Minibinder designs against an archaeal RusA family crossover junction endodeoxyribonuclease

Target sequence: MAGREEENEQEDRDYEASPAEDIDHYLRPGENEDFIEFFVCGDPKPQGSTRSYYLKKIDRVVTIHGNKDTKKWQLRIATEAQHANEKRAISFYSPDPRFGYEVEAEFVFQRPKSLPKKINLNTKRPDVDKLVRTVLDGLAKVLIPDDSQVVSIITKKRYAVENESPGVRIAVRRLRQ

Starting binder, 77 residues: SDDDDYGETDYYLIEVDGKEYGMSVARKEEKEGEYYPYLVFLFSEDLRFLLRAEIRAREGDMAEILEQAIERYDEQQ

Backbone model:
């Protein structure tokens, strides 16, 4: 028993004490390789009318579209995901198709002036599953390689409290098998 | 720190050469000469990250910002 236990504990110790491959040595303080969290404010700035620009140096025409509010919200989510990822010592993105992901999304809506302060759950449209779909579309190919790898979703829809900004708190946890 | 000097981000859905992209643009608060530093992200239509560019342009000169961003992206191809 003791001999096998020592060999197993040495294997467990080698497993635990594999310092050349200990990812924590390459991370910034407080950073977890398998976790990323950030907040996205929910008030995208409106674009004006559709505009076209001729870019003479490169001989191209570029059009800015004025009327795609859902797509702009998705772009905002993707932008903030990229910002959060860039603050990390090691990118959260992994192309490995075997990883699973848990996505948490807490939606914070602007509180109507008439709403009693003790009411915090948002029971009005939009439906929370449609809100989550937009988040997943914004995270795909920025933080996770494919939406099919999302195996768990935790979500809540509520009103802002005190001076809280409307938006969505997004957390992504990598699940290894 | 210096990476946090950018102000609010503006978001654009753009089309060039028949293809759609997402672009985000944030400006630093203070000028550098006649120009402002901008941080530009470019995304594909399905929101795959394509480009991070630090660009110098006059305040609000969207044509100049677009031109430099697209030129930088083309150089990566």
């Amino acid at each position: 028993m003791a001999g096998r236990e020592e060999e197993n504990e040495q294997e467990d110790r080698d497993y635990e004490a594999s310092p050349a491959e200990d990812i924590d040595h390459y991370l910034r303080p407080g950073e977890n390789e398998d976790f990323i969290e950030f907040f996205v404010c929910g008030d995208p700035k409106p674009q004006g009318s559709t505009r076209s620009y001729y870019l003479k140096k490169i001989d191209r025409v570029v059009t800015i579209h004025g009327n795609k509010d859902t797509k702009k919200w998705q772009l905002r989510i993707a932008t903030e995901a990229q910002h959060a990822n860039e603050k990390r010592a090691i990118s959260f993105y992994s192309p490995d198709p075997r990883f699973g992901y848990e996505v948490e999304a807490e939606f914070v809506f602007q509180r109507p002036k008439s709403l009693p302060k003790k009411i915090n759950l948002n029971t009005k449209r939009p439906d929370v599953d449609k809100l989550v779909r937009t988040v997943l579309d914004g995270l795909a190919k920025v933080l996770i390689p494919d939406d099919s790898q999302v195996v768990s979703i935790i979500t809540k829809k509520r009103y802002a409290v005190e001076n809280e900004s409307p938006g969505v708190r997004i957390a992504v946890r990598r699940l290894r098998q | 720190s210096d990476d946090d000097d950018y102000g609010e981000t503006d978001y654009y859905l753009i089309e060039v050469d028949g293809k759609e992209y997402g672009m985000s643009v944030a400006r630093k608060e203070e000028k550098e000469g006649e120009y402002y530093p901008y941080l530009v992200f470019l995304f594909s239509e399905d929101l795959r990250f394509l480009l991070r560019a630090e660009i110098r342009a006059r305040e609000g000169d969207m044509a100049e910002i677009l031109e430099q961003a697209i030129e930088r992206y083309d150089e990566q191809q």

The target site combines a stretch of strands and loops, roughly R51 to K68, with a helical face from K71 to K87. The binder's first strand pairs with the backbone of target T63 and H65, its sheet lies against the helical face, and its helix meets target Y53, L55 and I58.

All structures here are computed, and every binding outcome is a prediction from a modeled interface, not a measurement. Each design is made from the running best and compared with it. Mutated positions are the binder's, and target residues are labeled as such.

Design 1. Y to D at position 11 and F to D at position 49 replace rings that touch target L75, R76, T79 and E80, and target Q82, respectively. With both introduced, predicted affinity falls. No reliable bound structure emerges, possibly because small, charged aspartates cannot cover the same surface.

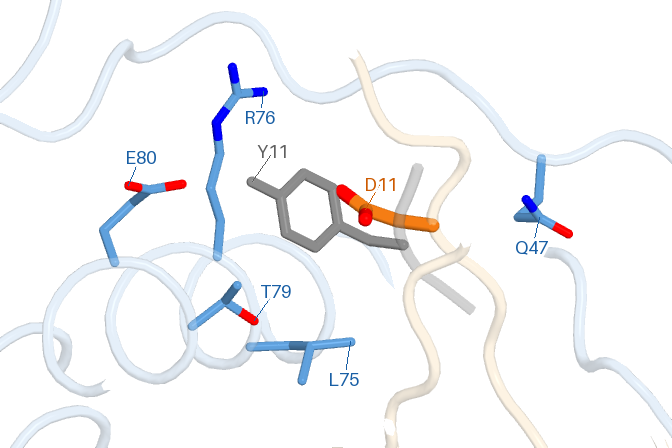
Y to D at position 11, overlaid on the earlier pose near target L75, R76 and E80, with the old side chain gray, the new orange and target residues blue. Each close-up shows one of several predicted models, with close polar atoms joined by dashes; some don't hold up in repeat predictions, and the text doesn't count them.

Design 2. I to T at position 14 alters a strand residue resting on target V62 and I64. For binding, the mutation is predicted to be detrimental. The binder's placement becomes uncertain; threonine is probably too small and polar for this hydrophobic pair.

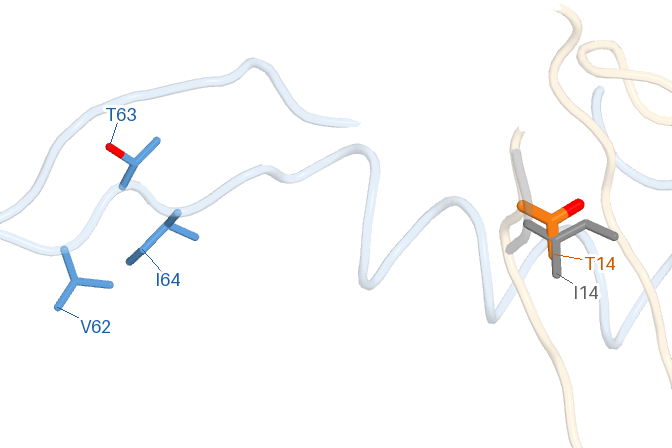
I to T at position 14, beside target V62, T63 and I64.

Design 3. Y to R at position 11 replaces the ring on the target helix, and A to D at position 63 changes a residue grazing target Y53 and L55. Predicted binding afterward is weaker. There is no dependable model of the complex, and either mutation could be responsible.

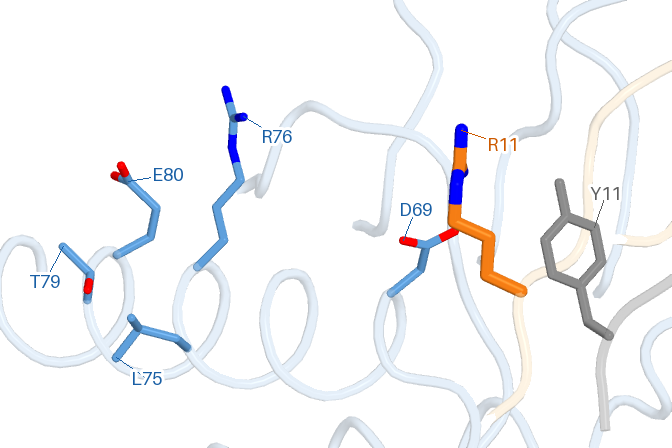
Y to R at position 11, near target L75, R76, T79 and E80.

Design 4. The mutations are F to T at position 41, A to F at position 63 and E to I at position 71. F41 lies on target T79, Q82, H83 and E86, A63 skims target Y53 and L55, and E71 forms a salt bridge with target K57. Modeled affinity falls. No clear binding arrangement remains, so the lost ring, added bulk and lost charge are all possible causes.

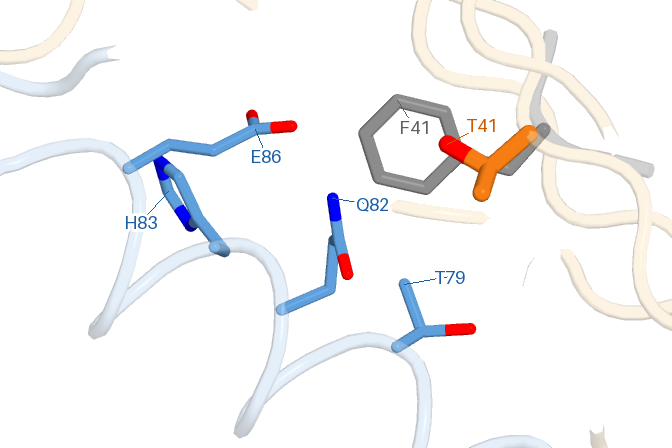
F to T at position 41, facing target T79, Q82, H83 and E86.

Design 5. This combines L to I at position 13, E to D at position 20 and F to Y at position 41. L13 pairs with the backbone of target H65 and touches target K68, K71 and K72; E20 bridges to target K68; F41 covers the target helix. The combination is predicted to be highly beneficial and becomes the running best. I13 keeps the same partners, D20 hydrogen-bonds to target H65, and Y41 adds a hydrogen bond to target E86. The hydroxyl and isoleucine's preference for strands may both help, but this design cannot separate them.

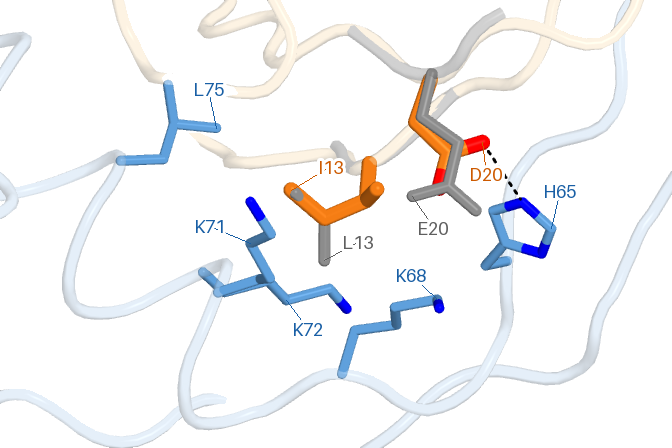
L to I at position 13 and E to D at position 20, near target H65, K68 and K72.

Design 6. I to L at position 13, beside the target lysines, comes with F to L at position 49, on target Q82. Computed binding is much weaker. Both leucines keep those contacts, while binder D20 loses its hydrogen bond to target H65 and binder E45 trades a backbone hydrogen bond for a salt bridge with target K71. These shifts hardly explain the size of the drop.

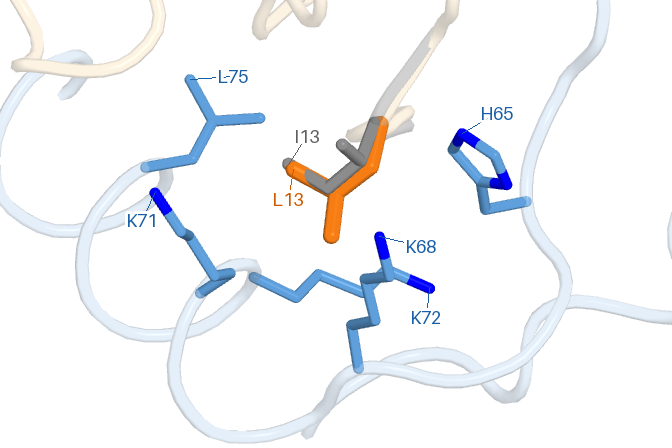
I to L at position 13, among target H65, K68, K71 and K72.

Design 7. I to L at position 13 and Y to F at position 41 restore starting residues near target K72 and E86, while A to E at position 63 adds charge near target Y53. Predicted affinity falls sharply. F41 cannot hydrogen-bond to target E86, and E63 makes little contact. Leucine 13, shared with design 6, is also a suspect.

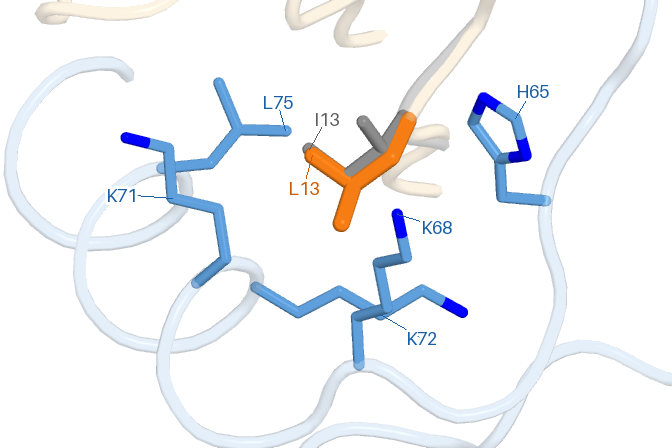
I to L at position 13, with target H65, K68, K71, K72 and L75.

Design 8. L to F at position 47 changes a loop residue on target Q74, L75 and A78. E to A at position 67 removes a side chain that touches target L55, K57 and I58 and hydrogen-bonds to the target backbone. The pair is modeled as beneficial and joins the running best. F47 also reaches target K71, whereas A67 makes scant contact, so the broader ring may account for the gain, though neither mutation is isolated.

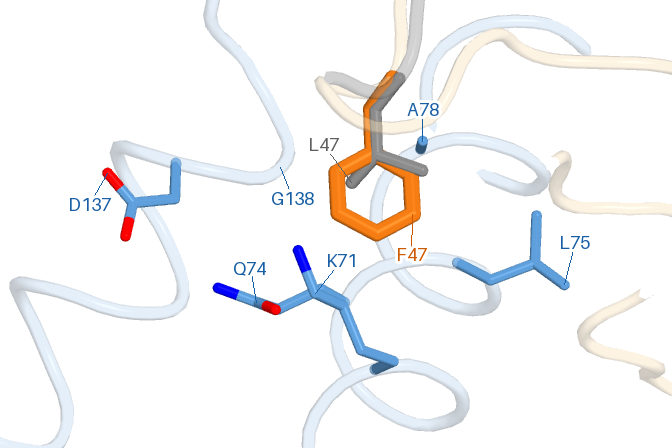
L to F at position 47, against target K71, Q74, L75 and A78.

Design 9. A to E at position 63 lengthens a residue now touching target Y53. Expected binding is about the same, and alanine stays. Glutamate reaches target L55 as well, suggesting there is room here but little to gain.

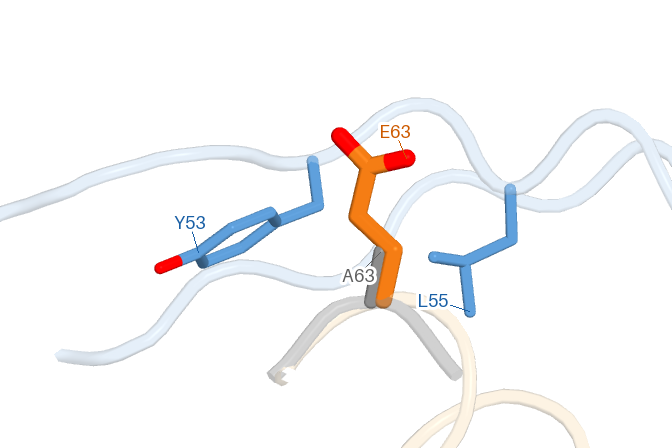
A to E at position 63, beside target Y53 and L55.

Design 10. F to L at position 49, alone this time, replaces the ring on target Q82. Predicted affinity rises, making this the running best. L49 still touches target Q82, binder R52 settles against target E86, and binder D20 exchanges its bond to target H65 for a salt bridge with target K68. The smaller side chain may let its neighbors fit better.

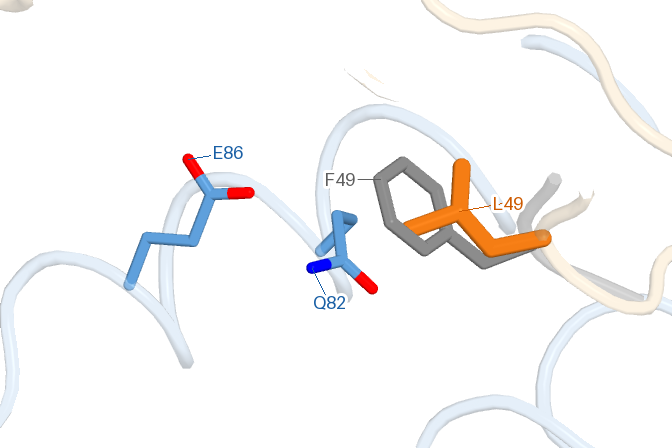
F to L at position 49, near target Q82 and E86.

Design 11. Y to L at position 12 changes a strand residue lying on target I64. The mutation is predicted to be strongly detrimental. Leucine still touches that residue, so the contacts offer no explanation; the ring's breadth may matter.

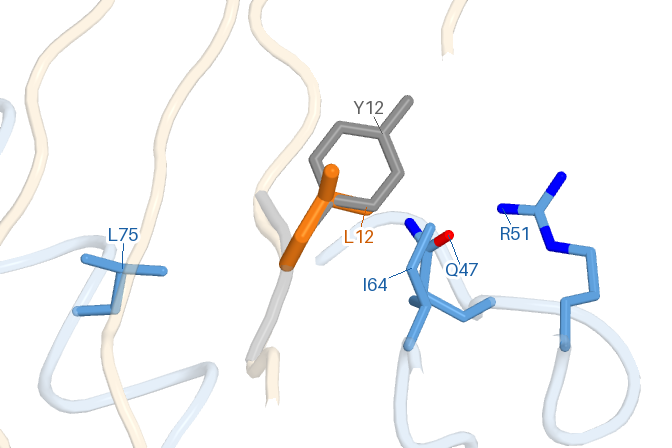
Y to L at position 12, near target Q47, R51 and I64.

Design 12. The mutations are D to F at position 3, Y to V at position 11 and A to G at position 67. D3 brushes target H83 and K87, Y11 spans the target helix, and A67 touches target L55. Modeled binding is much weaker. F3 finds no stable partner, V11 loses target T79 and E80, and G67 makes only faint contact. The missing tyrosine is a plausible cause, though glycine may also loosen the binder's helix.

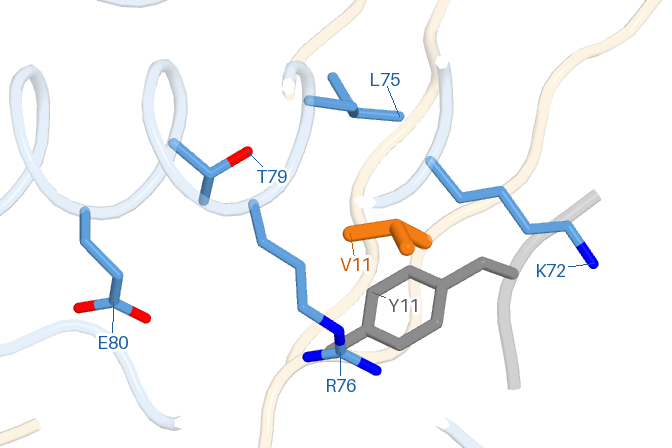
Y to V at position 11, facing target L75, R76, T79 and E80.

Design 13. D to H at position 17, D to M at position 20 and E to R at position 45 replace acids that meet target R60, K68 and K71, respectively. Computed affinity falls steeply. The binder cannot be placed reliably, perhaps because its charge no longer complements these basic residues.

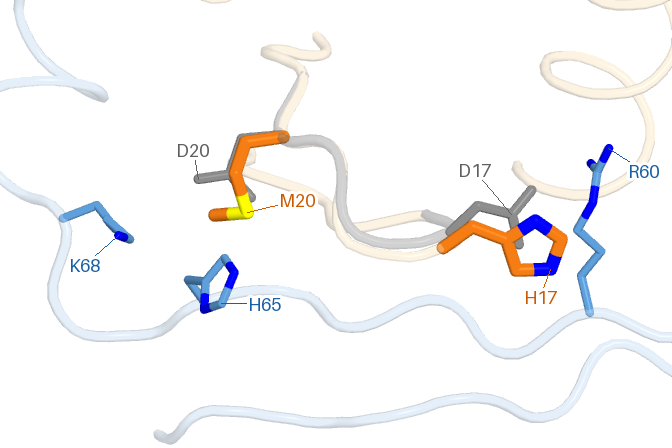
D to H at position 17 and D to M at position 20, overlaid on the earlier pose near target R60, H65 and K68.

Design 14. Y to E at position 11 removes the ring that covers target L75, R76 and T79 and hydrogen-bonds to target E80. For predicted binding, this is very detrimental. Glutamate forms a salt bridge with target R76 but loses target T79 and E80. A charge pair apparently cannot replace the ring and its hydroxyl.

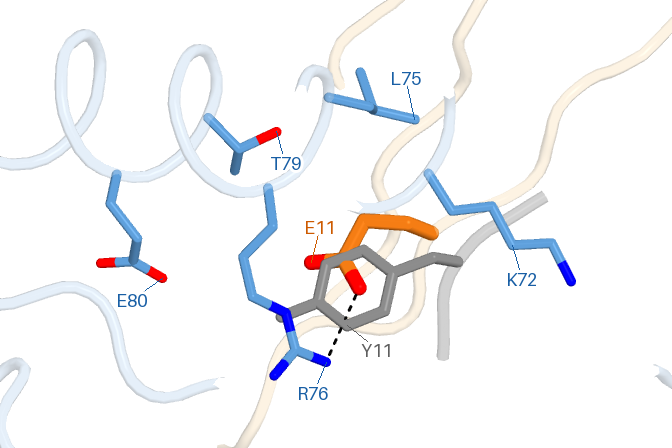
Y to E at position 11, beside target L75, R76, T79 and E80.

Design 15. F to L at position 47, A to P at position 63 and A to E at position 67 alter contacts with the target helix, target Y53 and target L55, respectively. Predicted binding is about the same, and the running best stands. L47 loses target K71, P63 keeps target Y53, and E67 regains its hydrogen bond to the backbone of target K57. Losses and gains may cancel.

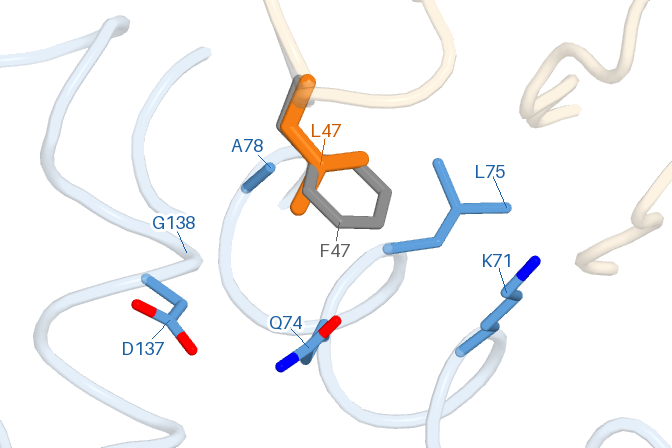
F to L at position 47, near target K71, Q74, L75 and A78.

Design 16. I to L at position 13, on its own, changes the residue among target K68, K71, K72 and L75. Modeled affinity falls sharply. Leucine keeps every partner, although binder D20 loses its salt bridge with target K68. Beta-branched isoleucine may hold the strand in better shape, which would also fit designs 5, 6 and 7.

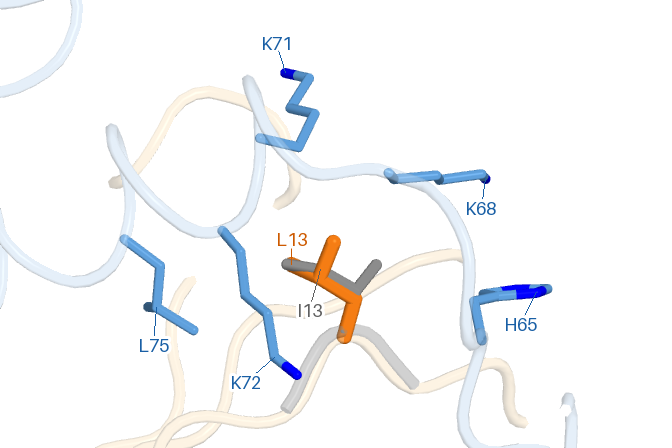
I to L at position 13, amid target H65, K68, K71, K72 and L75.

Design 17. Y to K at position 41 replaces the ring across target T79, Q82, H83 and E86. Expected binding is much weaker. Lysine hydrogen-bonds to target Q82 and bridges to target E86 but leaves target T79 and H83, and binder S24 also loses target T79. Aromatic coverage seems to outweigh the new salt bridge.

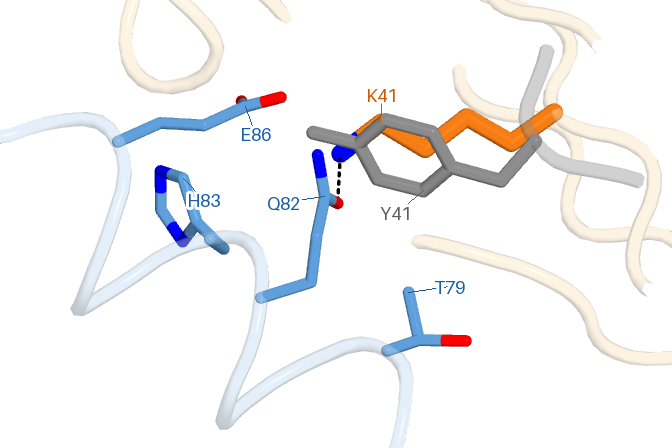
Y to K at position 41, facing target T79, Q82, H83 and E86.

The best overall is design 10, predicted to bind far more strongly than the start, with a confidently modeled interface. It carries I13, D20, Y41, F47, L49 and A67.

Final sequence: SDDDDYGETDYYIIEVDGKDYGMSVARKEEKEGEYYPYLVYLFSEDFRLLLRAEIRAREGDMAEILAQAIERYDEQQ

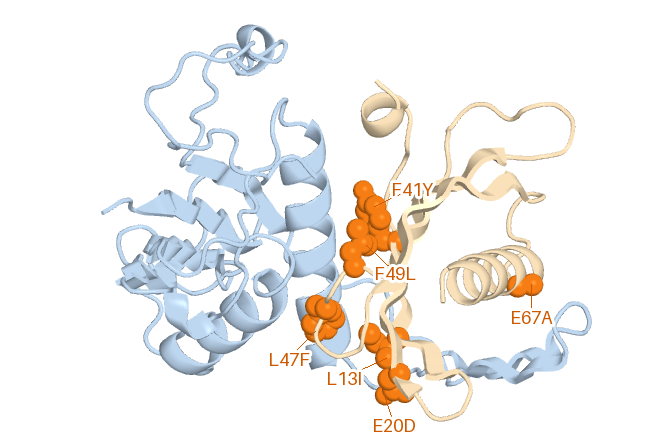
The final complex, with the target pale blue, the binder pale orange and side chains that differ from the start as orange spheres.

The predictions favor a binder strand paired with target T63 and H65, carrying tyrosines at 11 and 12, isoleucine rather than leucine at 13, and hydrophobic isoleucine at 14. Against the target helix, they favor tyrosine at 41 and leucine over phenylalanine at 49. Phenylalanine at 47 and acids facing target R60, K68 and K71 have support only from combined mutations, while position 63 tolerates some variety. Above all, the models argue against trading the rings at 11 and 41 for small or charged side chains, even when a salt bridge results.